# Editing a helical minibinder against a Bacteroidota FG-GAP repeat

A phenylalanine on a loop of the target, an FG-GAP repeat protein from Bacteroidota, was the most distinctive residue of this site: all three helices of the 70-residue starting binder touched it. Every structure and effect described here was predicted, and none was measured.

Target sequence: MRKESVKSLILLFFTFFSIGLTHFSCKDTSDIVETKDGIYQLSSITDTLHYLQIKTDSTFDQWELPYPIYQFQVGDIDNNGIQDLMVGVIKTTRFDRLFSKRLFIFQNYQGCVRPLWLGSRLSNPLIDFKFVNVHEGARIWSVELDKDDTYQVVEYKWHSFGLDYTKHIKKEIPLKEAYKFLNR

Starting binder: MLEELKKRIEEFIEEHLEAGLTENQIFELEIYQARQSRDLDLDEFSKVLVEFALTPEQKKMAEEFIKNRQ

Structure prediction before any mutation:
């Protein structure tokens, strides 16, 4: 039996967590998120082999991700009342033999891990992203390459069959400034 | 409207083929997403689904989706 050492409650609001343990930067310190519809976990077997897992009171399901992972976020991106799983993966395509960062979205369908959107394209080459709730609803904010060694921050929202660009939040800024929009 | 949805689904198909899904898996995923959507015109989607169904299995899935809407 393989036991994942997983615990901790991670919510989208964790960025305001300032209790005594949190005087450090906001690195990716959790691979477990508890939701009302199950426990979500990203389990790493090797640097290039992971399993995306959902456990409920009565079910367990997983999806194999044979890629390096750079980001894991949980949020209700399609606004159906059930938290989704957003995974940053590094892979090549049949058209581009260089490794590139991509965004995969999975959903919890009755305890099963199922694709919601396995798209790879945004406006510009992706560096990192975060799920956010803004006043108008759920969004993804992405940090992407811009021109001349600068970066941009772009907002996307879910519309059936993919993410739609809504606006640029910032253009032509240094990487460190761009990451401030993702709360580091 | 209908043409915009058709283009969007074509792009969705291309992206998921690149991700390694089969055409049948993508067709099933389209139907699955339509069932959960709050922002999709199901009449327009049904027309696109019928147009894009190439195999007997896909045509059967399209017919079942349309039948179960009523």
């Amino acid at each position: 039996m393989r036991k994942e050492s997983v615990k901790s409650l991670i919510l989208l609001f964790f960025t305001f967590f300032s209790i005594g343990l949190t005087h450090f930067s906001c690195k990716d310190t959790s691979d477990i998120v508890e939701t009302k519809d199950g426990i979500y976990q990203l389990s790493s077997i090797t640097d290039t082999l992971h399993y995306l897992q959902i456990k409920t009171d009565s079910t367990f399901d997983q999806w194999e991700l044979p890629y390096p992972i750079y980001q894991f976020q949980v949020g209700d991106i399609d606004n159906n009342g059930i938290q989704d799983l957003m995974v940053g993966v590094i892979k090549t395509t049949r058209f581009d033999r260089l490794f590139s960062k991509r965004l995969f979205i999975f959903q919890n369908y009755q305890g099963c891990v199922r694709p919601l959107w396995l798209g790879s394209r945004l406006s510009n080459p992706l560096i990192d992203f975060k799920f956010v709730n803004v006043h108008e609803g759920a969004r993804i904010w992405s940090v992407e390459l811009d021109k001349d060694d600068t970066y941009q921050v772009v907002e996307y929202k879910w519309h059936s069959f993919g993410l739609d660009y809504t606006k640029h939040i910032k253009k032509e800024i240094p990487l460190k400034e761009a990451y401030k929009f993702l709360n580091r | 409207m209908l043409e915009e949805l058709k283009k969007r689904i074509e792009e969705f198909i291309e992206e998921h083929l690149e991700a390694g899904l089969t055409e049948n898996q993508i067709f099933e995923l389209e139907i699955y997403q339509a069932r959960q959507s709050r922002d999709l015109d199901l009449d327009e989607f049904s027309k696109v689904l019928v147009e894009f169904a190439l195999t007997p299995e896909q045509k059967k899935m399209a017919e079942e989706f349309i039948k179960n809407r009523q």

That residue, Phe161, was surrounded by the binder's Leu5, Arg8, Ile9, Phe12, Glu30, Gln33, Leu40 and Phe45. Helix 1 also ran along target Trp117 and Leu118, while helix 2 reached target Pro115 and Tyr109. Each round edited the current lead, initially the starting binder, and was compared with it.

## Round 1: E15Q, E18R, Q36I

Together, E15Q, E18R and Q36I were predicted to be highly damaging. Binder Glu15 had hydrogen-bonded to target Trp117 and Gln36 to target Asn80, while Glu18 only grazed a basic patch including target Lys91 and Arg121. Arginine might have been repelled there, and isoleucine has no side-chain hydrogen bonding, but no reliable binding mode emerged to test either idea.

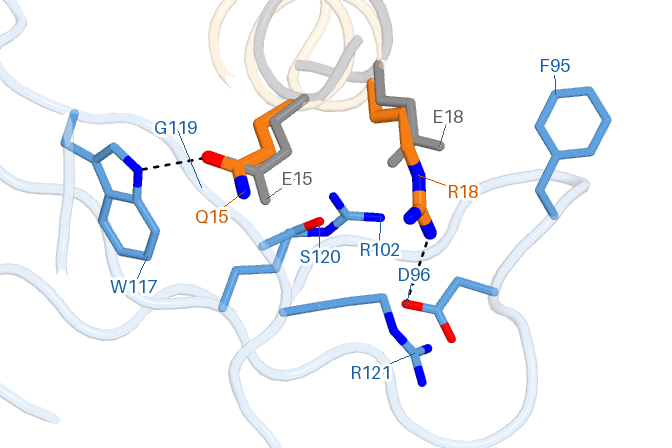
E18R and E15Q near target Arg102, Trp117 and Arg121, with old side chains gray, new ones orange and target residues blue. Throughout, dashed lines are the polar contacts of just the one model drawn; some don't hold up in repeat predictions, and the text doesn't count them.

## Round 2: R8E, I9R, F12L

The combination R8E, I9R and F12L was far inferior by the score. In helix 1, Arg8 had formed a salt bridge with target Asp164 and hydrogen bonds to the neighboring loop's backbone. Binder Ile9 and Phe12 had covered target Phe161. The variant could not be placed with confidence, so charge reversal and disrupted hydrophobic packing both remained plausible causes.

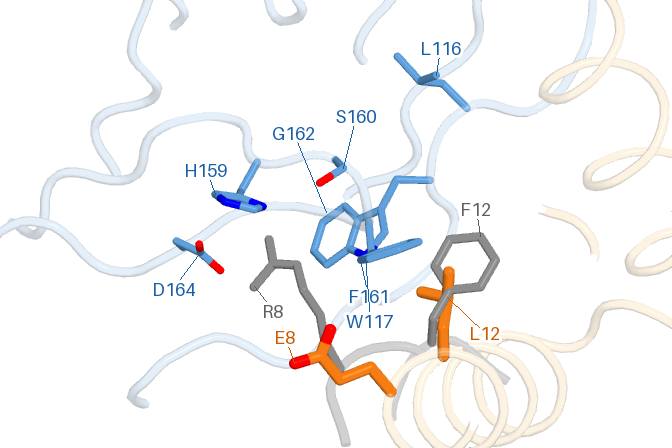
R8E and F12L beside target Trp117, Phe161 and Asp164.

## Round 3: E14M, E15L, E18D

With E14M, E15L and E18D in helix 1, predicted affinity was lower. Met14 gave up the salt bridge to target Arg121, and Leu15 lay against target Trp117 without the former hydrogen bond. Asp18 gained a salt bridge to target Lys91, apparently too little compensation.

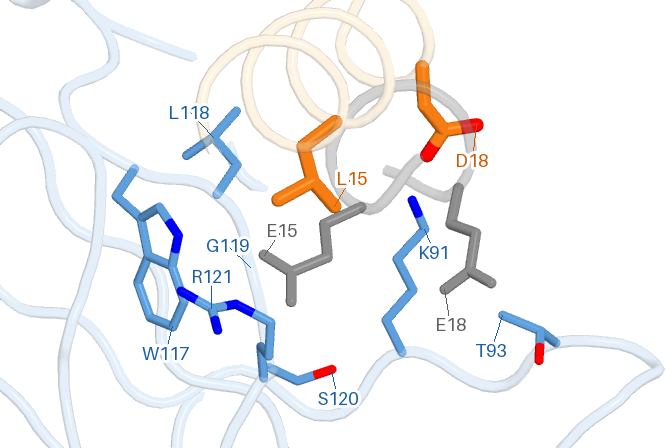
E15L and E18D near target Lys91, Trp117 and Arg121.

## Round 4: L29I

L29I was predicted to be beneficial, and the variant became the current lead. Both side chains at this helix 2 position rested on target Pro115, so the contacts did not explain the gain.

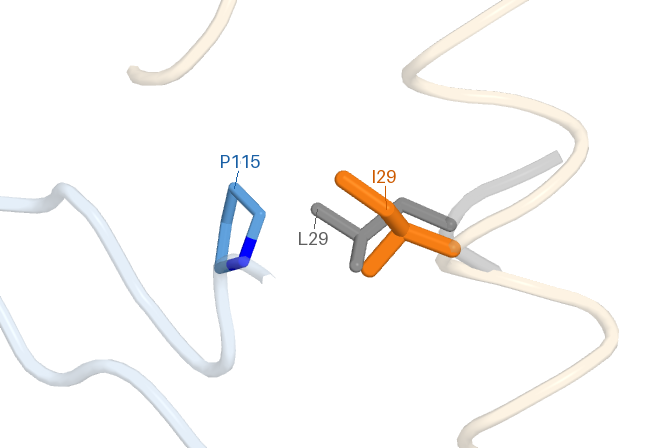
L29I beside target Pro115.

## Round 5: R8M, H16I, A19I

R8M, H16I and A19I were expected to reduce affinity sharply. Methionine could not reproduce the polar contacts of binder Arg8, nor isoleucine the hydrogen bond from His16 to the backbone of target Leu118, which Ala19 had also touched. The model found no dependable arrangement, and the responsible edit remained unknown.

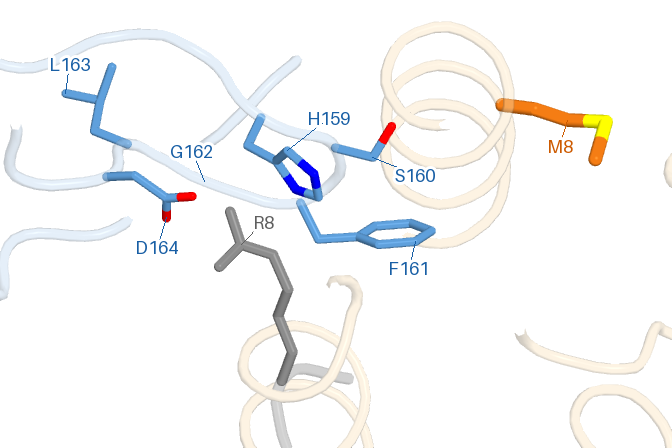
R8M, laid onto the earlier design's pose, near target His159, Phe161 and Asp164.

## Round 6: L21I

L21I, in the loop after helix 1, was predicted to be deleterious. The side chain kept contact with target Trp63 but exchanged Leu118 for Pro115. Binder Glu15 lost its hydrogen bond to target Trp117 and His16 its packing there, suggesting that branching closer to the backbone had nudged helix 1.

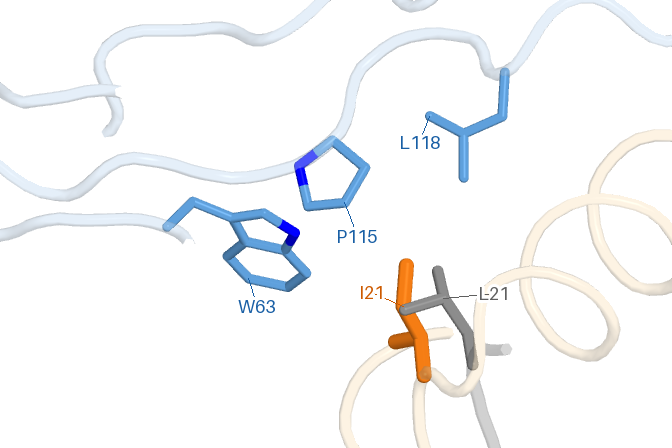
L21I among target Trp63, Pro115 and Leu118.

## Round 7: R8K, I29L, Q33F

Predicted affinity was much lower with R8K, I29L and Q33F, and the binder's placement was uncertain. Lysine kept the charge of Arg8 but not its broad hydrogen-bonding group. I29L undid round 4, and phenylalanine could not replace the bonds from binder Gln33 to the backbone of target Leu116 and Phe161. Any of these might have contributed.

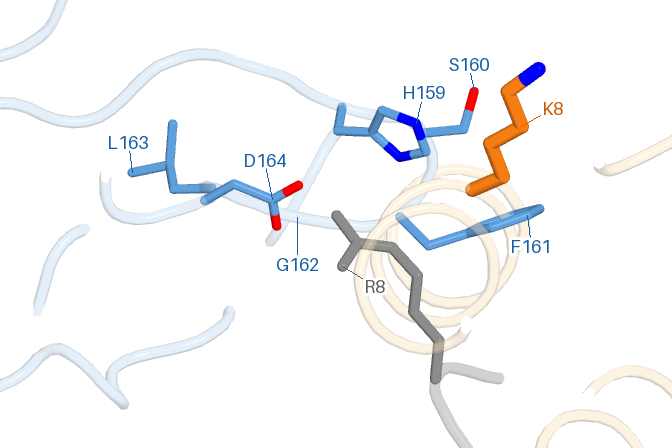
R8K, laid onto the earlier design's pose, near target His159, Ser160 and Asp164.

## Round 8: I29M

I29M was predicted to be neutral, and Ile29 stayed in the current lead. Methionine sat against target Pro115 just as isoleucine had, so branching did not appear necessary there.

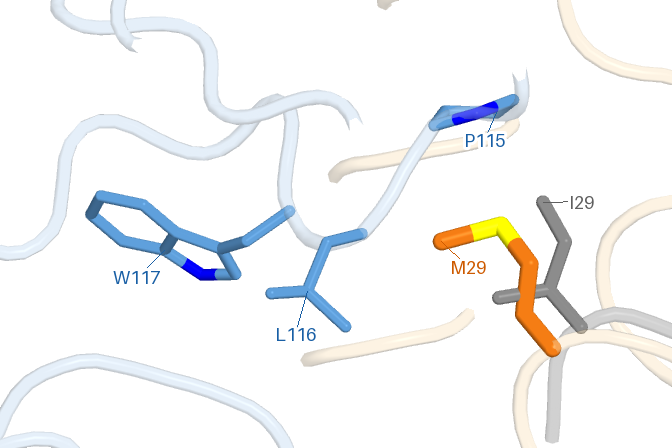
I29M near target Pro115, Leu116 and Trp117.

## Round 9: F12K, I29L, E30Y

The variant carrying F12K, I29L and E30Y was greatly inferior by the score. Binder Phe12 had spanned target Trp117 and Phe161, whereas Lys12 reached only Phe161. Leu29 and Tyr30 kept their predecessors' partners. Putting a charge between aromatic rings was a likely cost, although it was not tested alone.

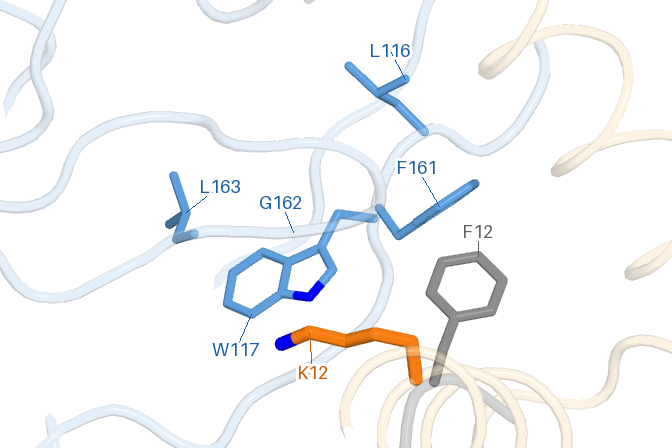
F12K beside target Trp117 and Phe161.

## Round 10: A19E

A19E was expected to enhance affinity greatly and was carried into the current lead. Near the end of helix 1, alanine had simply touched target Leu118. Glutamate formed salt bridges with target Lys91 and Arg102, and satisfying this basic pair probably drove the gain.

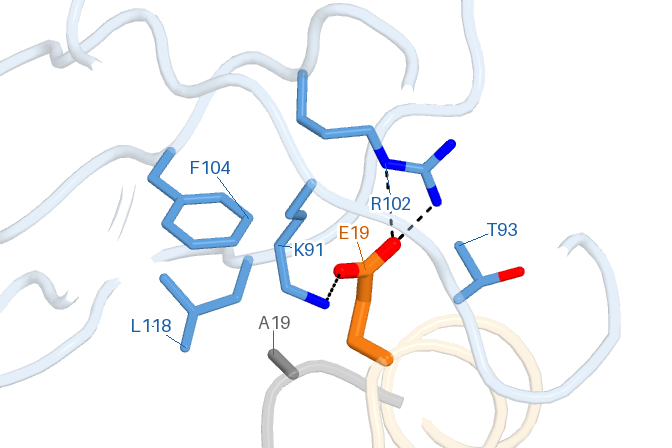
A19E near target Lys91, Arg102 and Leu118.

## Round 11: E28L, E30M, Y32E

E28L, E30M and Y32E, all in helix 2, were predicted to be advantageous and entered the current lead together. Glu32 kept the tyrosine's packing against target Tyr109 and Arg114 and added a salt bridge to Arg114. Met30 offered target Phe161 a less polar neighbor, while Leu28, previously without a steady partner, only brushed target Arg114. The credit could not be divided among them.

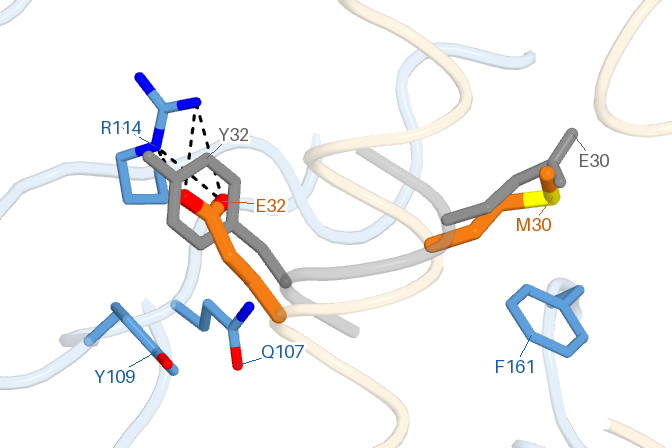
Y32E and E30M with target Tyr109, Arg114 and Phe161.

## Round 12: Q36N

Shortening a helix 2 amide with Q36N lowered the predicted affinity. Asn36 retained hydrogen bonds to target Asn80 and Gln107 and still lay against Tyr109. It lost the bond to the backbone of target Asn108, presumably for lack of reach.

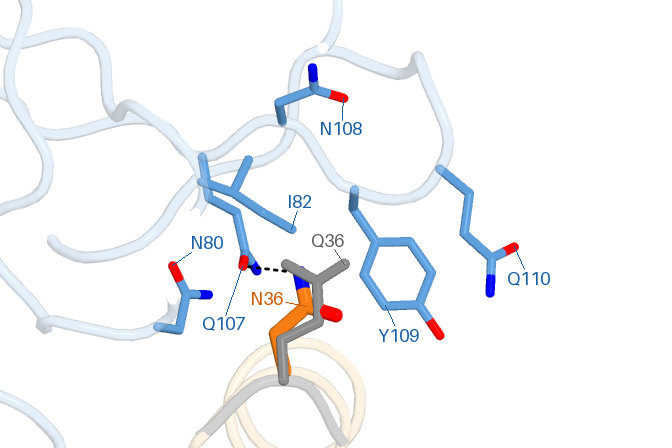
Q36N among target Asn80, Gln107, Asn108 and Tyr109.

## Round 13: E19D

E19D was inferior by the score. Aspartate kept the salt bridge to target Arg102 but lost the one to Lys91, along with packing against target Phe104 and Leu118. Length evidently mattered as well as charge.

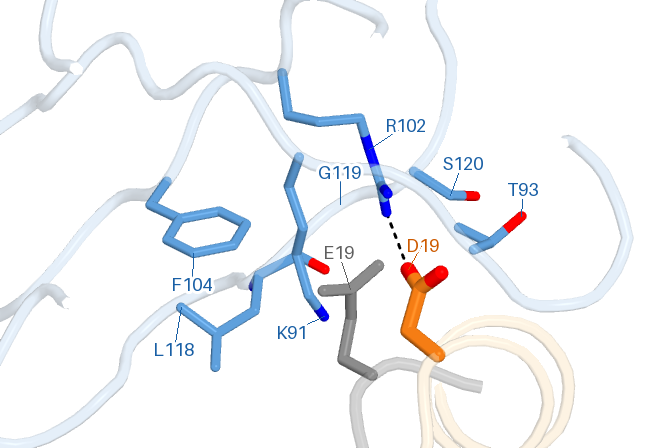
E19D near target Lys91, Arg102, Phe104 and Leu118.

## Round 14: R8N, E32L, F45V

The edits R8N, E32L and F45V were expected to reduce affinity. Asn8 merely touched target Ser160, giving up the arginine's backbone hydrogen bonds and its salt bridge to target Asp164. Leu32 kept its packing but could not pair with the charge of target Arg114, and Val45 in helix 3 fell away from target Phe161. Each loss could have played a part.

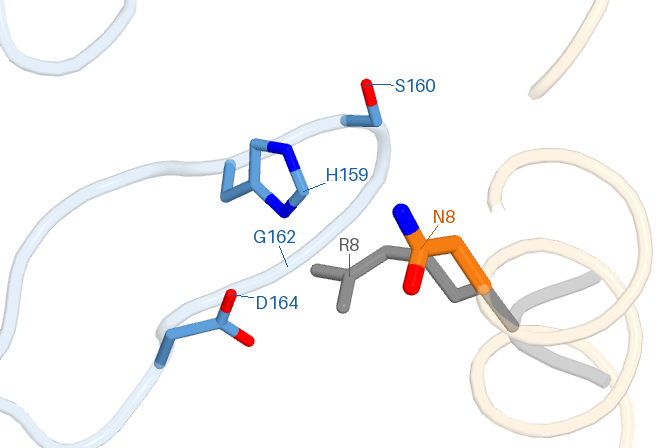
R8N near target His159, Ser160 and Asp164.

## Round 15: R38M

R38M, in the loop after helix 2, was predicted to be tolerated without a gain, so Arg38 was kept. Methionine still touched target Asn80 but lacked the hydrogen bond to its backbone, suggesting that this bond contributed little.

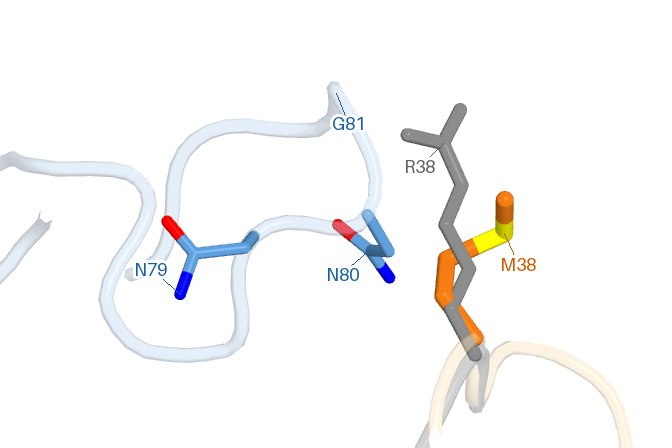
R38M beside target Asn79, Asn80 and Gly81.

## Round 16: E32D

E32D was predicted to be strongly deleterious. Aspartate kept the salt bridge to target Arg114 but, unlike Tyr, Glu and Leu at this position, missed target Tyr109. Binder Leu5 also lost contact with target Phe161 and Phe12 with Trp117, so the shorter side chain may have shifted the whole binder.

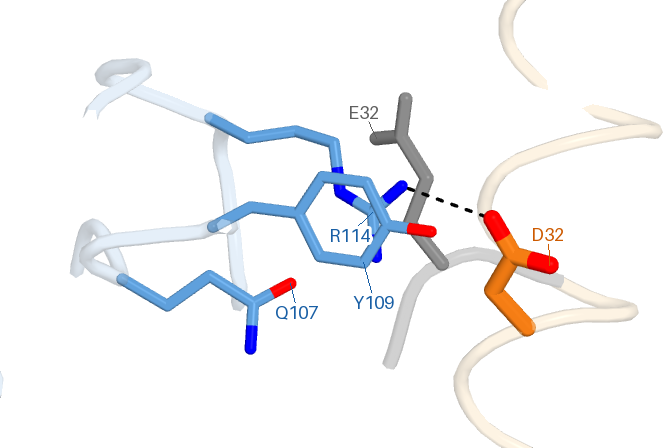
E32D near target Gln107, Tyr109 and Arg114.

## The final design and what this target wants

The best design came from round 11 and carried A19E, E28L, L29I, E30M and Y32E. It was far superior to the start by the score, and its interface was modelled with confidence.

Final binder: MLEELKKRIEEFIEEHLEEGLTENQIFLIMIEQARQSRDLDLDEFSKVLVEFALTPEQKKMAEEFIKNRQ

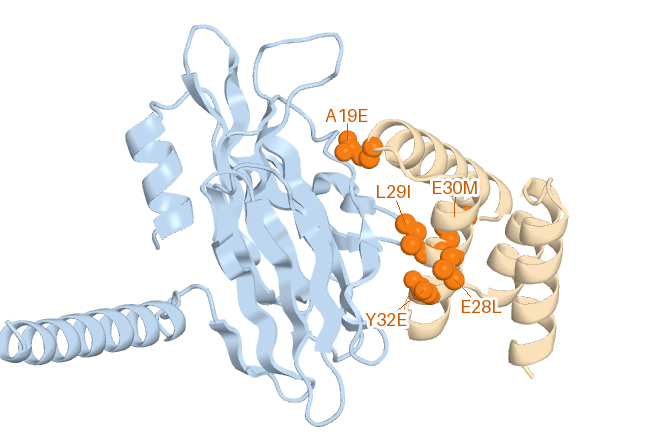
The final complex, with the target pale blue, the binder pale orange and side chains that differ from the start as orange spheres.

The predictions favored glutamate at binder position 19, long enough to reach both target Lys91 and Arg102, and at position 32, where it paired with target Arg114 while covering Tyr109. Gln36 appeared to need its full length too. In single edits, isoleucine or methionine suited position 29 against target Pro115, leucine was preferred to isoleucine at 21, and position 38 accepted methionine.

Around target Phe161, the favored design placed hydrophobic Leu5, Ile9, Phe12, Met30, Leu40 and Phe45, with Phe12 also covering target Trp117. Its polar anchors included Arg8 at target Asp164, Glu14 at Arg121, Glu15 at Trp117, and His16 and Gln33 on the target backbone. Every variant replacing Arg8 or Phe12 fared worse, though always alongside other edits.

The predictions argued against disturbing that cluster or those anchors, and most directly against shortening positions 19, 32 or 36, even when the charge or amide was preserved.